Interviewer: Which surface does the binder cover on this target, a polymerase beta nucleotidyltransferase domain-containing protein from the Parcubacteria group?

The target is: MAFTEDIKLVILFGSRATEKAGRQSDTDIAVLADHPLTIAEKARIAEEAGRALGTSEDTIDVADIWRAPPLLQQEIAHNGKLLHGDAFDFVRFRVLAWKRYLDTAKFRRARERALAKRYGQ

The starting minibinder is: QSIYDRLKPRDRPLYPRLLGVVYLKMKAEFGIPLSPAEKESLRRGPEVREELERAVEEGRTDFDPAFVRHARRYLAGLQAVIDALA

A model of the two together, with the target as the first chain:
Amino acid sequence: MAFTEDIKLVILFGSRATEKAGRQSDTDIAVLADHPLTIAEKARIAEEAGRALGTSEDTIDVADIWRAPPLLQQEIAHNGKLLHGDAFDFVRFRVLAWKRYLDTAKFRRARERALAKRYGQ
Amino acid sequence: QSIYDRLKPRDRPLYPRLLGVVYLKMKAEFGIPLSPAEKESLRRGPEVREELERAVEEGRTDFDPAFVRHARRYLAGLQAVIDALA
Repeated sequence: MAFTEDIKLVILFGSRATEKAGRQSDTDIAVLADHPLTIAEKARIAEEAGRALGTSEDTIDVADIWRAPPLLQQEIAHNGKLLHGDAFDFVRFRVLAWKRYLDTAKFRRARERALAKRYGQ
Repeated sequence: QSIYDRLKPRDRPLYPRLLGVVYLKMKAEFGIPLSPAEKESLRRGPEVREELERAVEEGRTDFDPAFVRHARRYLAGLQAVIDALA
């Protein structure tokens, strides 16, 4: 699998990663680069991932980890399979995604309680 | 393809054990709670580090030099993290 050096992690996730797909599904690929991905970069990554996985790039959805919300990052980290990148960098990503998820869950609950108190009757 | 797929069979068990130790070490460093079983596994992390160093010293592994360098970097300070476990 060949990516430029600015592509740090490429991770298969979703139903293809867990082998729970019972029928044809889109292939979900999460990518971490040293910058947010452009549309052109996502297209090139989908093309290379399709070649490597033996599927059409048209069936590949590329998620930019840089922009992914915490819940999605946790799914990628917990259920994802590393296709490209440094294995220890992937471990670091998994831990940081877990911490971000836990921290934002506490914040979301505190904010919900604060909003309920302010606007609740 | 993956580093795991390129390893000799004898090195394949060590690969996930190294990743597991780093995972638990980093969870502790970031204040994510560890279960009693995870704490016990982390306390045995130095045995895994020692196994890596023996394998490298004896020339028994096909690990990429970059992989070994990064494993050593991520395992730095392991004993201090273990010593801080409650």

Designer: Mainly a helical face running from target Ala87 to Leu102. Binder helix 2 lies along it, the following loop covers the far end, and helix 4 closes around target Phe88. All structures and outcomes here are computed, with none measured in an experiment.

Interviewer: Do Ile32Phe and Ala71Val make it a better binder?

Designer: No, a far worse one is predicted. Binder Ile32 originally meets target Trp98, Lys99 and Leu102, and Ala71 meets target Phe88. The variant cannot be placed reliably; either larger side chain might crowd its site. The start remains our template, meaning the best design so far.

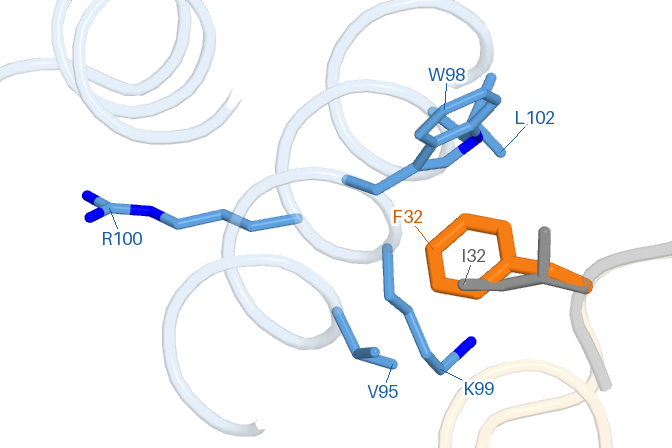
Ile32Phe overlaid on the earlier pose near target Trp98, Lys99 and Leu102, with the old side chain gray, the new orange and target residues blue. The close-ups each come from a single predicted structure, whose polar contacts are dashed; the discussion ignores those that don't recur across predictions.

Interviewer: Is binding impaired by Met26Gln?

Designer: Not at all; predicted binding is enhanced, and this becomes the template. Both side chains reach from helix 2 to target Arg92 and Val95. A polar amide may suit the neighboring arginine, but the contacts reveal no clear cause.

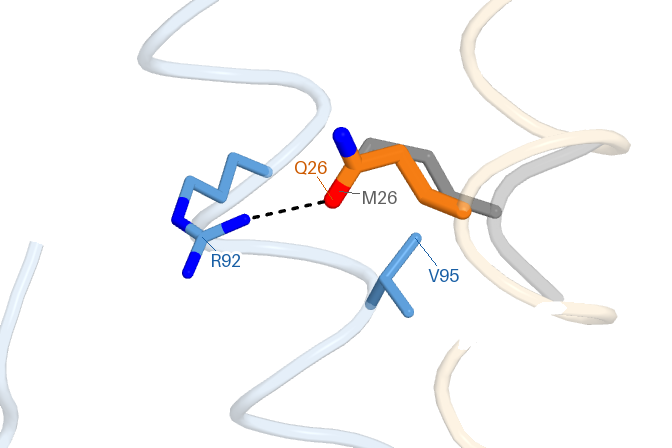
Met26Gln beside target Arg92 and Val95.

Interviewer: Does the variant with Tyr15Phe and Lys27Leu outperform the template?

Designer: Yes, in modelled binding, and both helix 2 replacements carry forward. Phe15 rests against target Ala87, which tyrosine only grazed. Leu27 keeps lysine's contact with target Val95, plausibly a better match for a nonpolar chain, but leaves Trp98. Binder Ile3 and Arg6 also gain hydrogen bonds to the backbone of target Leu82 and Leu83. Neither replacement can be credited alone.

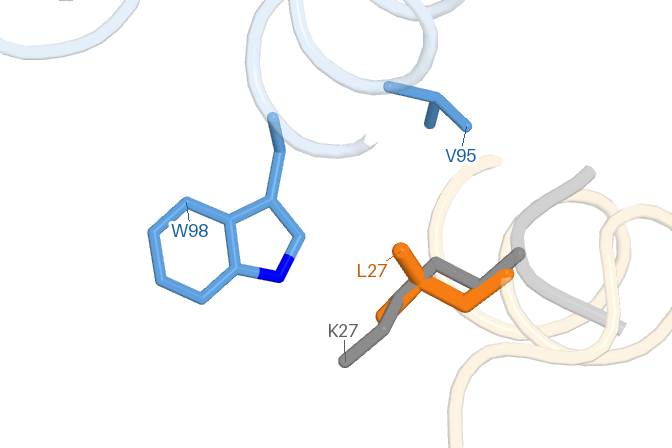
Lys27Leu beside target Val95 and Trp98.

Interviewer: Is the variant with Phe15Trp and Ile32Tyr a stronger binder?

Designer: No, it is predicted to be far weaker. Binder Phe15 met target Ala87 and Ile32 covered the far end, but now no dependable arrangement emerges. An aromatic ring may fit the loop position poorly, though the tryptophan could also be responsible.

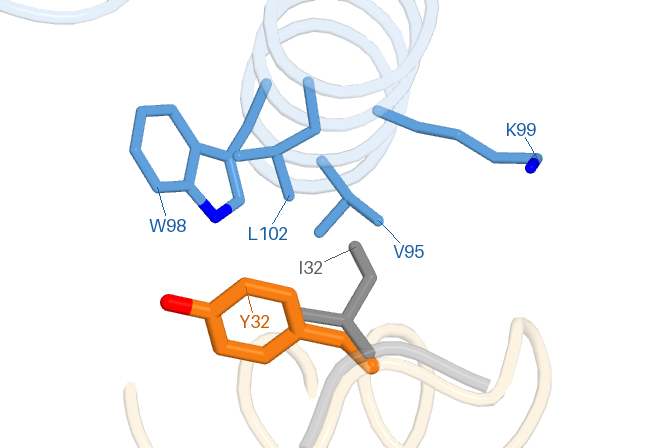
Ile32Tyr overlaid on the earlier pose near target Trp98, Lys99 and Leu102.

Interviewer: Would you keep Ser2Phe or drop it?

Designer: Drop it; computed binding suffers badly. In helix 1, serine and phenylalanine alike only brush target Leu82 and Leu83. However, the binder shifts and its Ile3 and Arg6 lose their contacts, suggesting that the ring is hard to accommodate here.

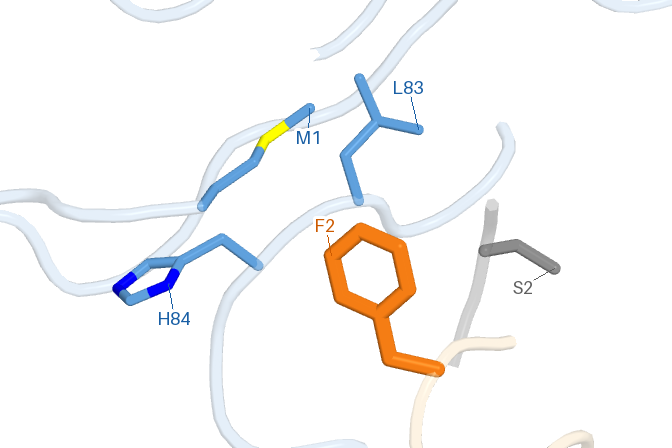
Ser2Phe near target Met1, Leu83 and His84, with the old binder overlaid on the new pose.

Interviewer: Do Ser2Gln and Phe30Ile make a better binder?

Designer: No, a worse one, by prediction. Phe30 in helix 2 spans target Val95, Leu96 and Lys99, whereas isoleucine misses Leu96, perhaps for lack of reach. Binder Gln2 finds no lasting partner, and the Ile3 and Arg6 contacts disappear.

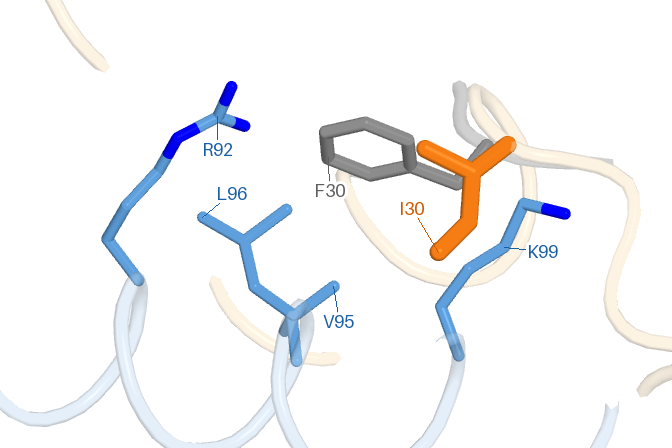
Phe30Ile beside target Val95, Leu96 and Lys99.

Interviewer: Is binding impaired by Leu19Ala with Leu27Ser?

Designer: Yes, predicted binding is severely impaired. Leu19 in helix 2 sits against target Ala87, Phe88 and Val91; alanine merely skims the latter two. Ser27 hardly reaches target Val95. The binder shifts and loses its helix 1 contacts, probably because the short side chains leave the hydrophobic face underfilled.

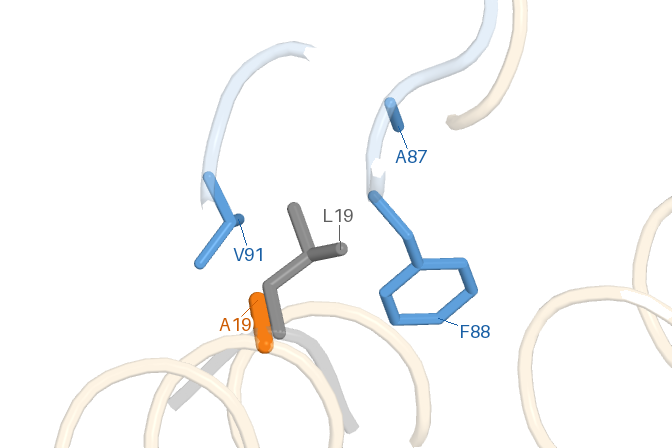
Leu19Ala beside target Ala87, Phe88 and Val91.

Interviewer: Does the variant with Phe15His, Ile32Thr and Arg73Glu outperform the template?

Designer: No, it is expected to underperform greatly. His15 only grazes target Ala87, and Thr32 only grazes target Trp98 and Leu102. Binder position 73, in helix 4, has no stable partner either way. Binder His70 gains contact with target Phe88, but helix 1 lets go. Lost nonpolar packing is a plausible cause.

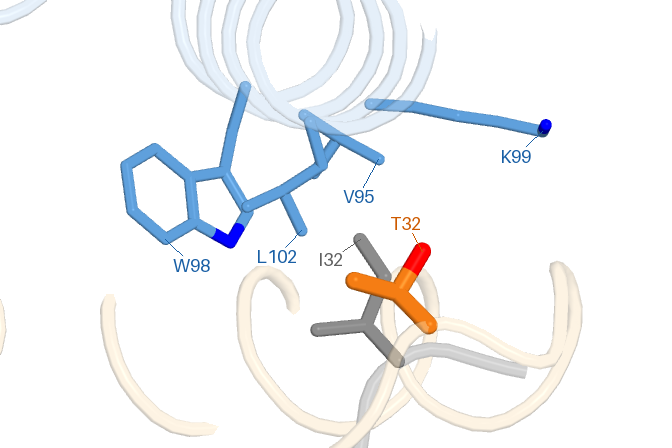
Ile32Thr beside target Trp98, Lys99 and Leu102.

Interviewer: Is the variant with Leu18Met and Tyr74Asn stronger?

Designer: No, weaker in the prediction. Tyr74 in helix 4 lies against target Phe88 and Arg92 and hydrogen-bonds to Asp89; the shorter asparagine retains only Phe88. Met18 in helix 2 meets that ring more loosely than leucine did. Again binder His70 picks up the ring while helix 1 loses its contacts.

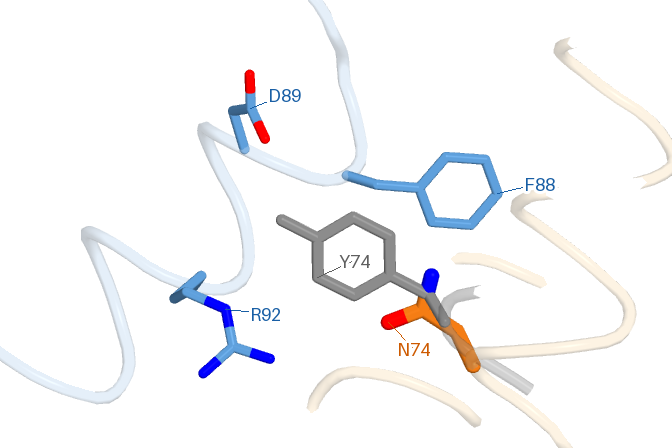
Tyr74Asn beside target Phe88, Asp89 and Arg92.

Interviewer: Would you keep or drop Ser2Asn, Leu19Met and Leu27Ala together?

Designer: Drop them; modelled binding falls steeply. Met19 keeps target Phe88 and Val91 but loses Ala87, Ala27 scarcely reaches target Val95, and Asn2 has no consistent contact. The binder moves, releasing helix 1. The leucines may fit these sites better, though neither is changed alone.

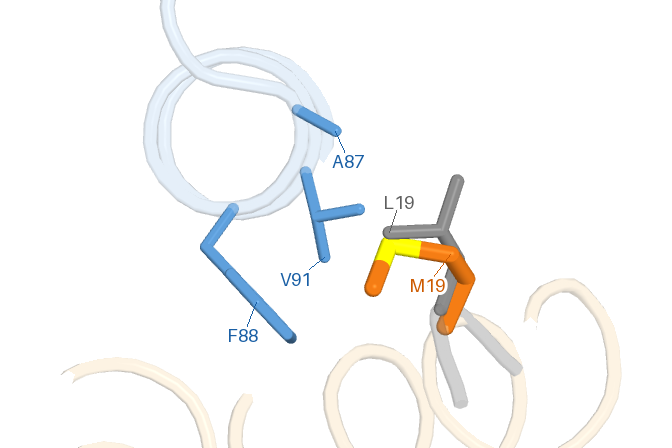
Leu19Met beside target Ala87, Phe88 and Val91.

Interviewer: Does Ala71Arg make it a better binder?

Designer: No, a far worse one is predicted, with no trustworthy placement. Alanine's methyl group on helix 4 sits against target Phe88, probably leaving no room for a long, charged chain. Tight space would also fit the earlier variant containing Ala71Val.

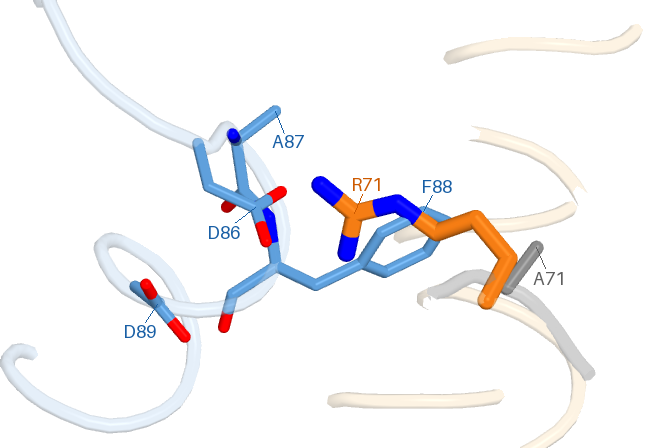
Ala71Arg overlaid on the earlier pose near target Asp86, Phe88 and Asp89.

Interviewer: Is binding impaired by Tyr23Phe, Gln26Met and Tyr74Leu?

Designer: Yes, heavily in the prediction, and the new contacts are uncertain. In the template, Tyr23 in helix 2 covers target Val91 and Val95, and Gln26 meets target Arg92 and Val95. Leucine cannot supply Tyr74's hydrogen bond to target Asp89, which may contribute.

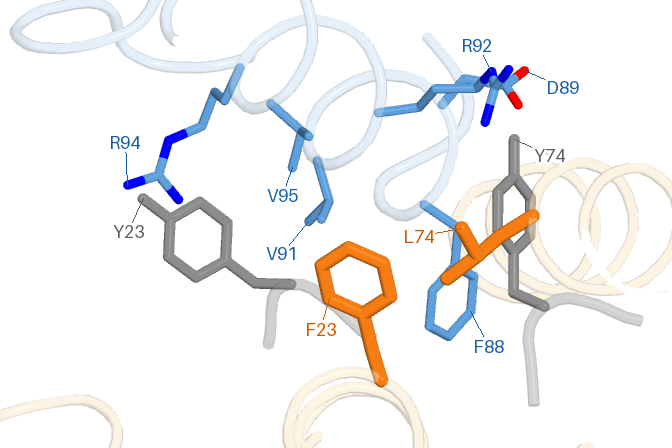
Tyr23Phe and Tyr74Leu overlaid on the earlier pose near target Phe88, Asp89, Val91 and Val95.

Interviewer: Does the variant with Phe15Tyr, Gln26Met and His70Ser outperform the template?

Designer: Yes, in computed binding, so it becomes the template. Ser70 in helix 4 keeps the hydrogen bond to target Asp86 without histidine's packing. Tyr15 only brushes target Ala87, Met26 retains glutamine's partners, and the helix 1 hydrogen bonds vanish. These contacts don't explain the gain. Serine is a candidate, since the other replacements reverse changes from improved variants, but it is never isolated.

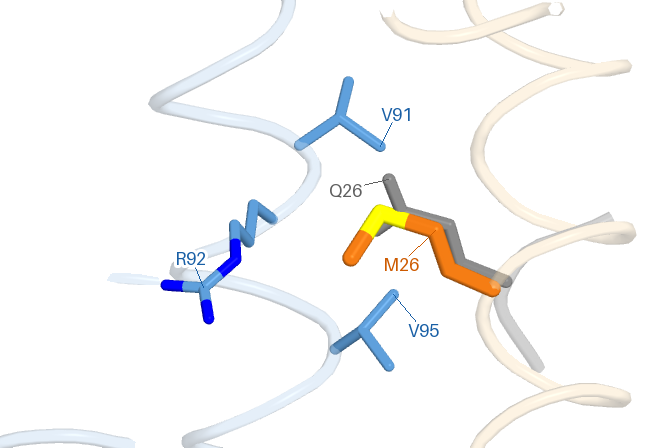
Gln26Met beside target Val91, Arg92 and Val95.

Interviewer: Is the variant with Ile3Arg, Leu18Gly and Leu27Ala stronger than this template?

Designer: No, it is expected to be much weaker. Binder position 3 has no persistent contact before or after. Gly18 and Ala27 hardly reach target Phe88 and Val95, which the leucines covered, although binder Ser70 now meets Phe88. Lost packing probably matters, and glycine may also destabilize helix 2.

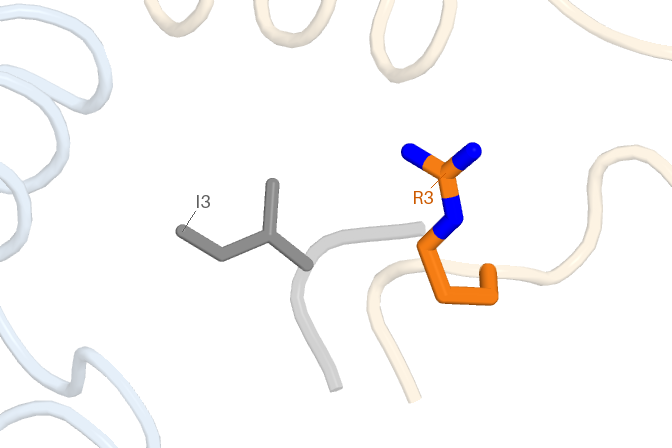
Ile3Arg, with the old binder overlaid on the new pose and no target residue near enough to draw.

Interviewer: Would you keep or drop Ile32Tyr with Ser70Phe?

Designer: Drop it; predicted binding suffers greatly, and no convincing arrangement appears. Phenylalanine cannot make serine's side-chain hydrogen bond to target Asp86, and tyrosine may be too bulky where isoleucine met target Trp98, Lys99 and Leu102.

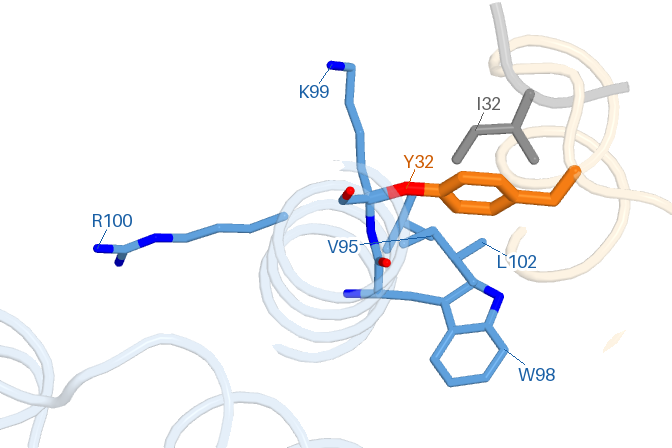
Ile32Tyr near target Trp98, Lys99 and Leu102.

Interviewer: Does Tyr74His make a better binder?

Designer: No, a worse one, as modelled. Histidine stays against target Phe88 but loses Arg92 and the Asp89 hydrogen bond, while binder Met26 gains target Val91. Like the asparagine and leucine variants, this suggests that tyrosine's reach and hydroxyl matter.

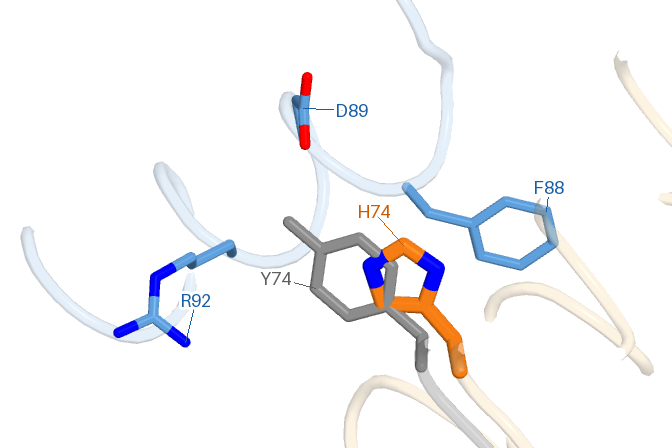
Tyr74His beside target Phe88, Asp89 and Arg92.

Interviewer: Is binding impaired by Ile3Tyr with Phe30Tyr?

Designer: No, predicted binding is roughly preserved, and the template stays. Binder position 3 still lacks a regular partner. Tyr30 covers target Val95, Leu96 and Lys99 as phenylalanine does, so the added hydroxyl seems tolerated.

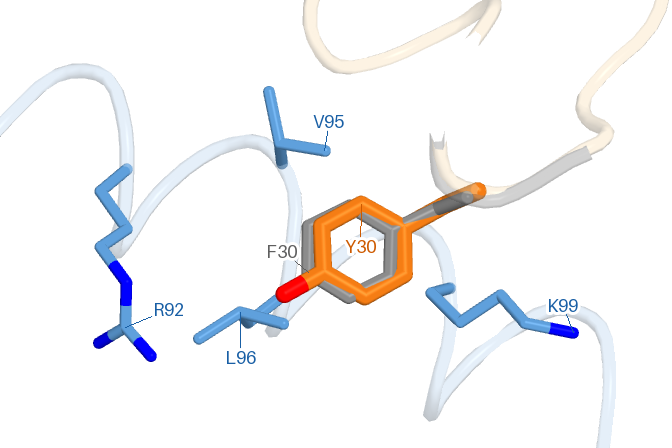
Phe30Tyr beside target Val95, Leu96 and Lys99.

Interviewer: Which design is best overall?

Designer: The template formed by Phe15Tyr, Gln26Met and His70Ser. It differs from the start only by Lys27Leu and His70Ser, yet is predicted to bind far better, with a confidently modelled interface.

Its sequence is: QSIYDRLKPRDRPLYPRLLGVVYLKMLAEFGIPLSPAEKESLRRGPEVREELERAVEEGRTDFDPAFVRSARRYLAGLQAVIDALA

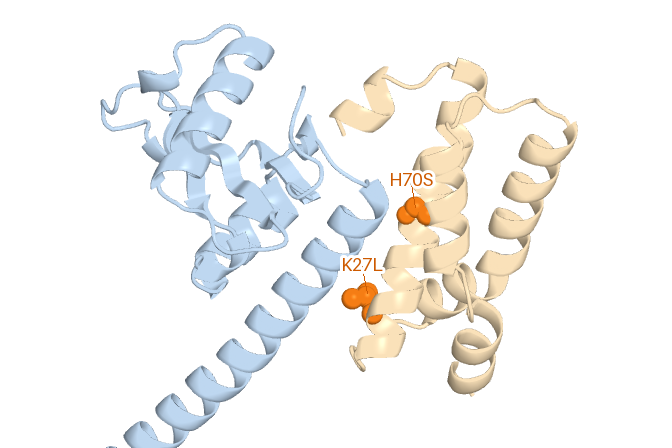
The final complex, with the target pale blue, the binder pale orange and the changed side chains, Leu27 and Ser70, as orange spheres.

Interviewer: What does this target want from a binder?

Designer: The predictions favor hydrophobic cover along its helix. Binder Leu18, Leu19, Val22, Phe67 and a small Ala71 surround target Phe88, while binder Tyr23, Leu27 and methionine or glutamine at 26 cover target Val95. At the far end, they favor an aromatic ring at binder position 30 and isoleucine at 32. Binder Ser70 and Tyr74 supply hydrogen bonds to target Asp86 and Asp89.

Single replacements argue against phenylalanine at binder position 2, arginine at 71 and histidine at 74. Combined replacements suggest, less directly, avoiding shortened side chains at 18, 19 and 27, and aromatic or small polar ones at 32.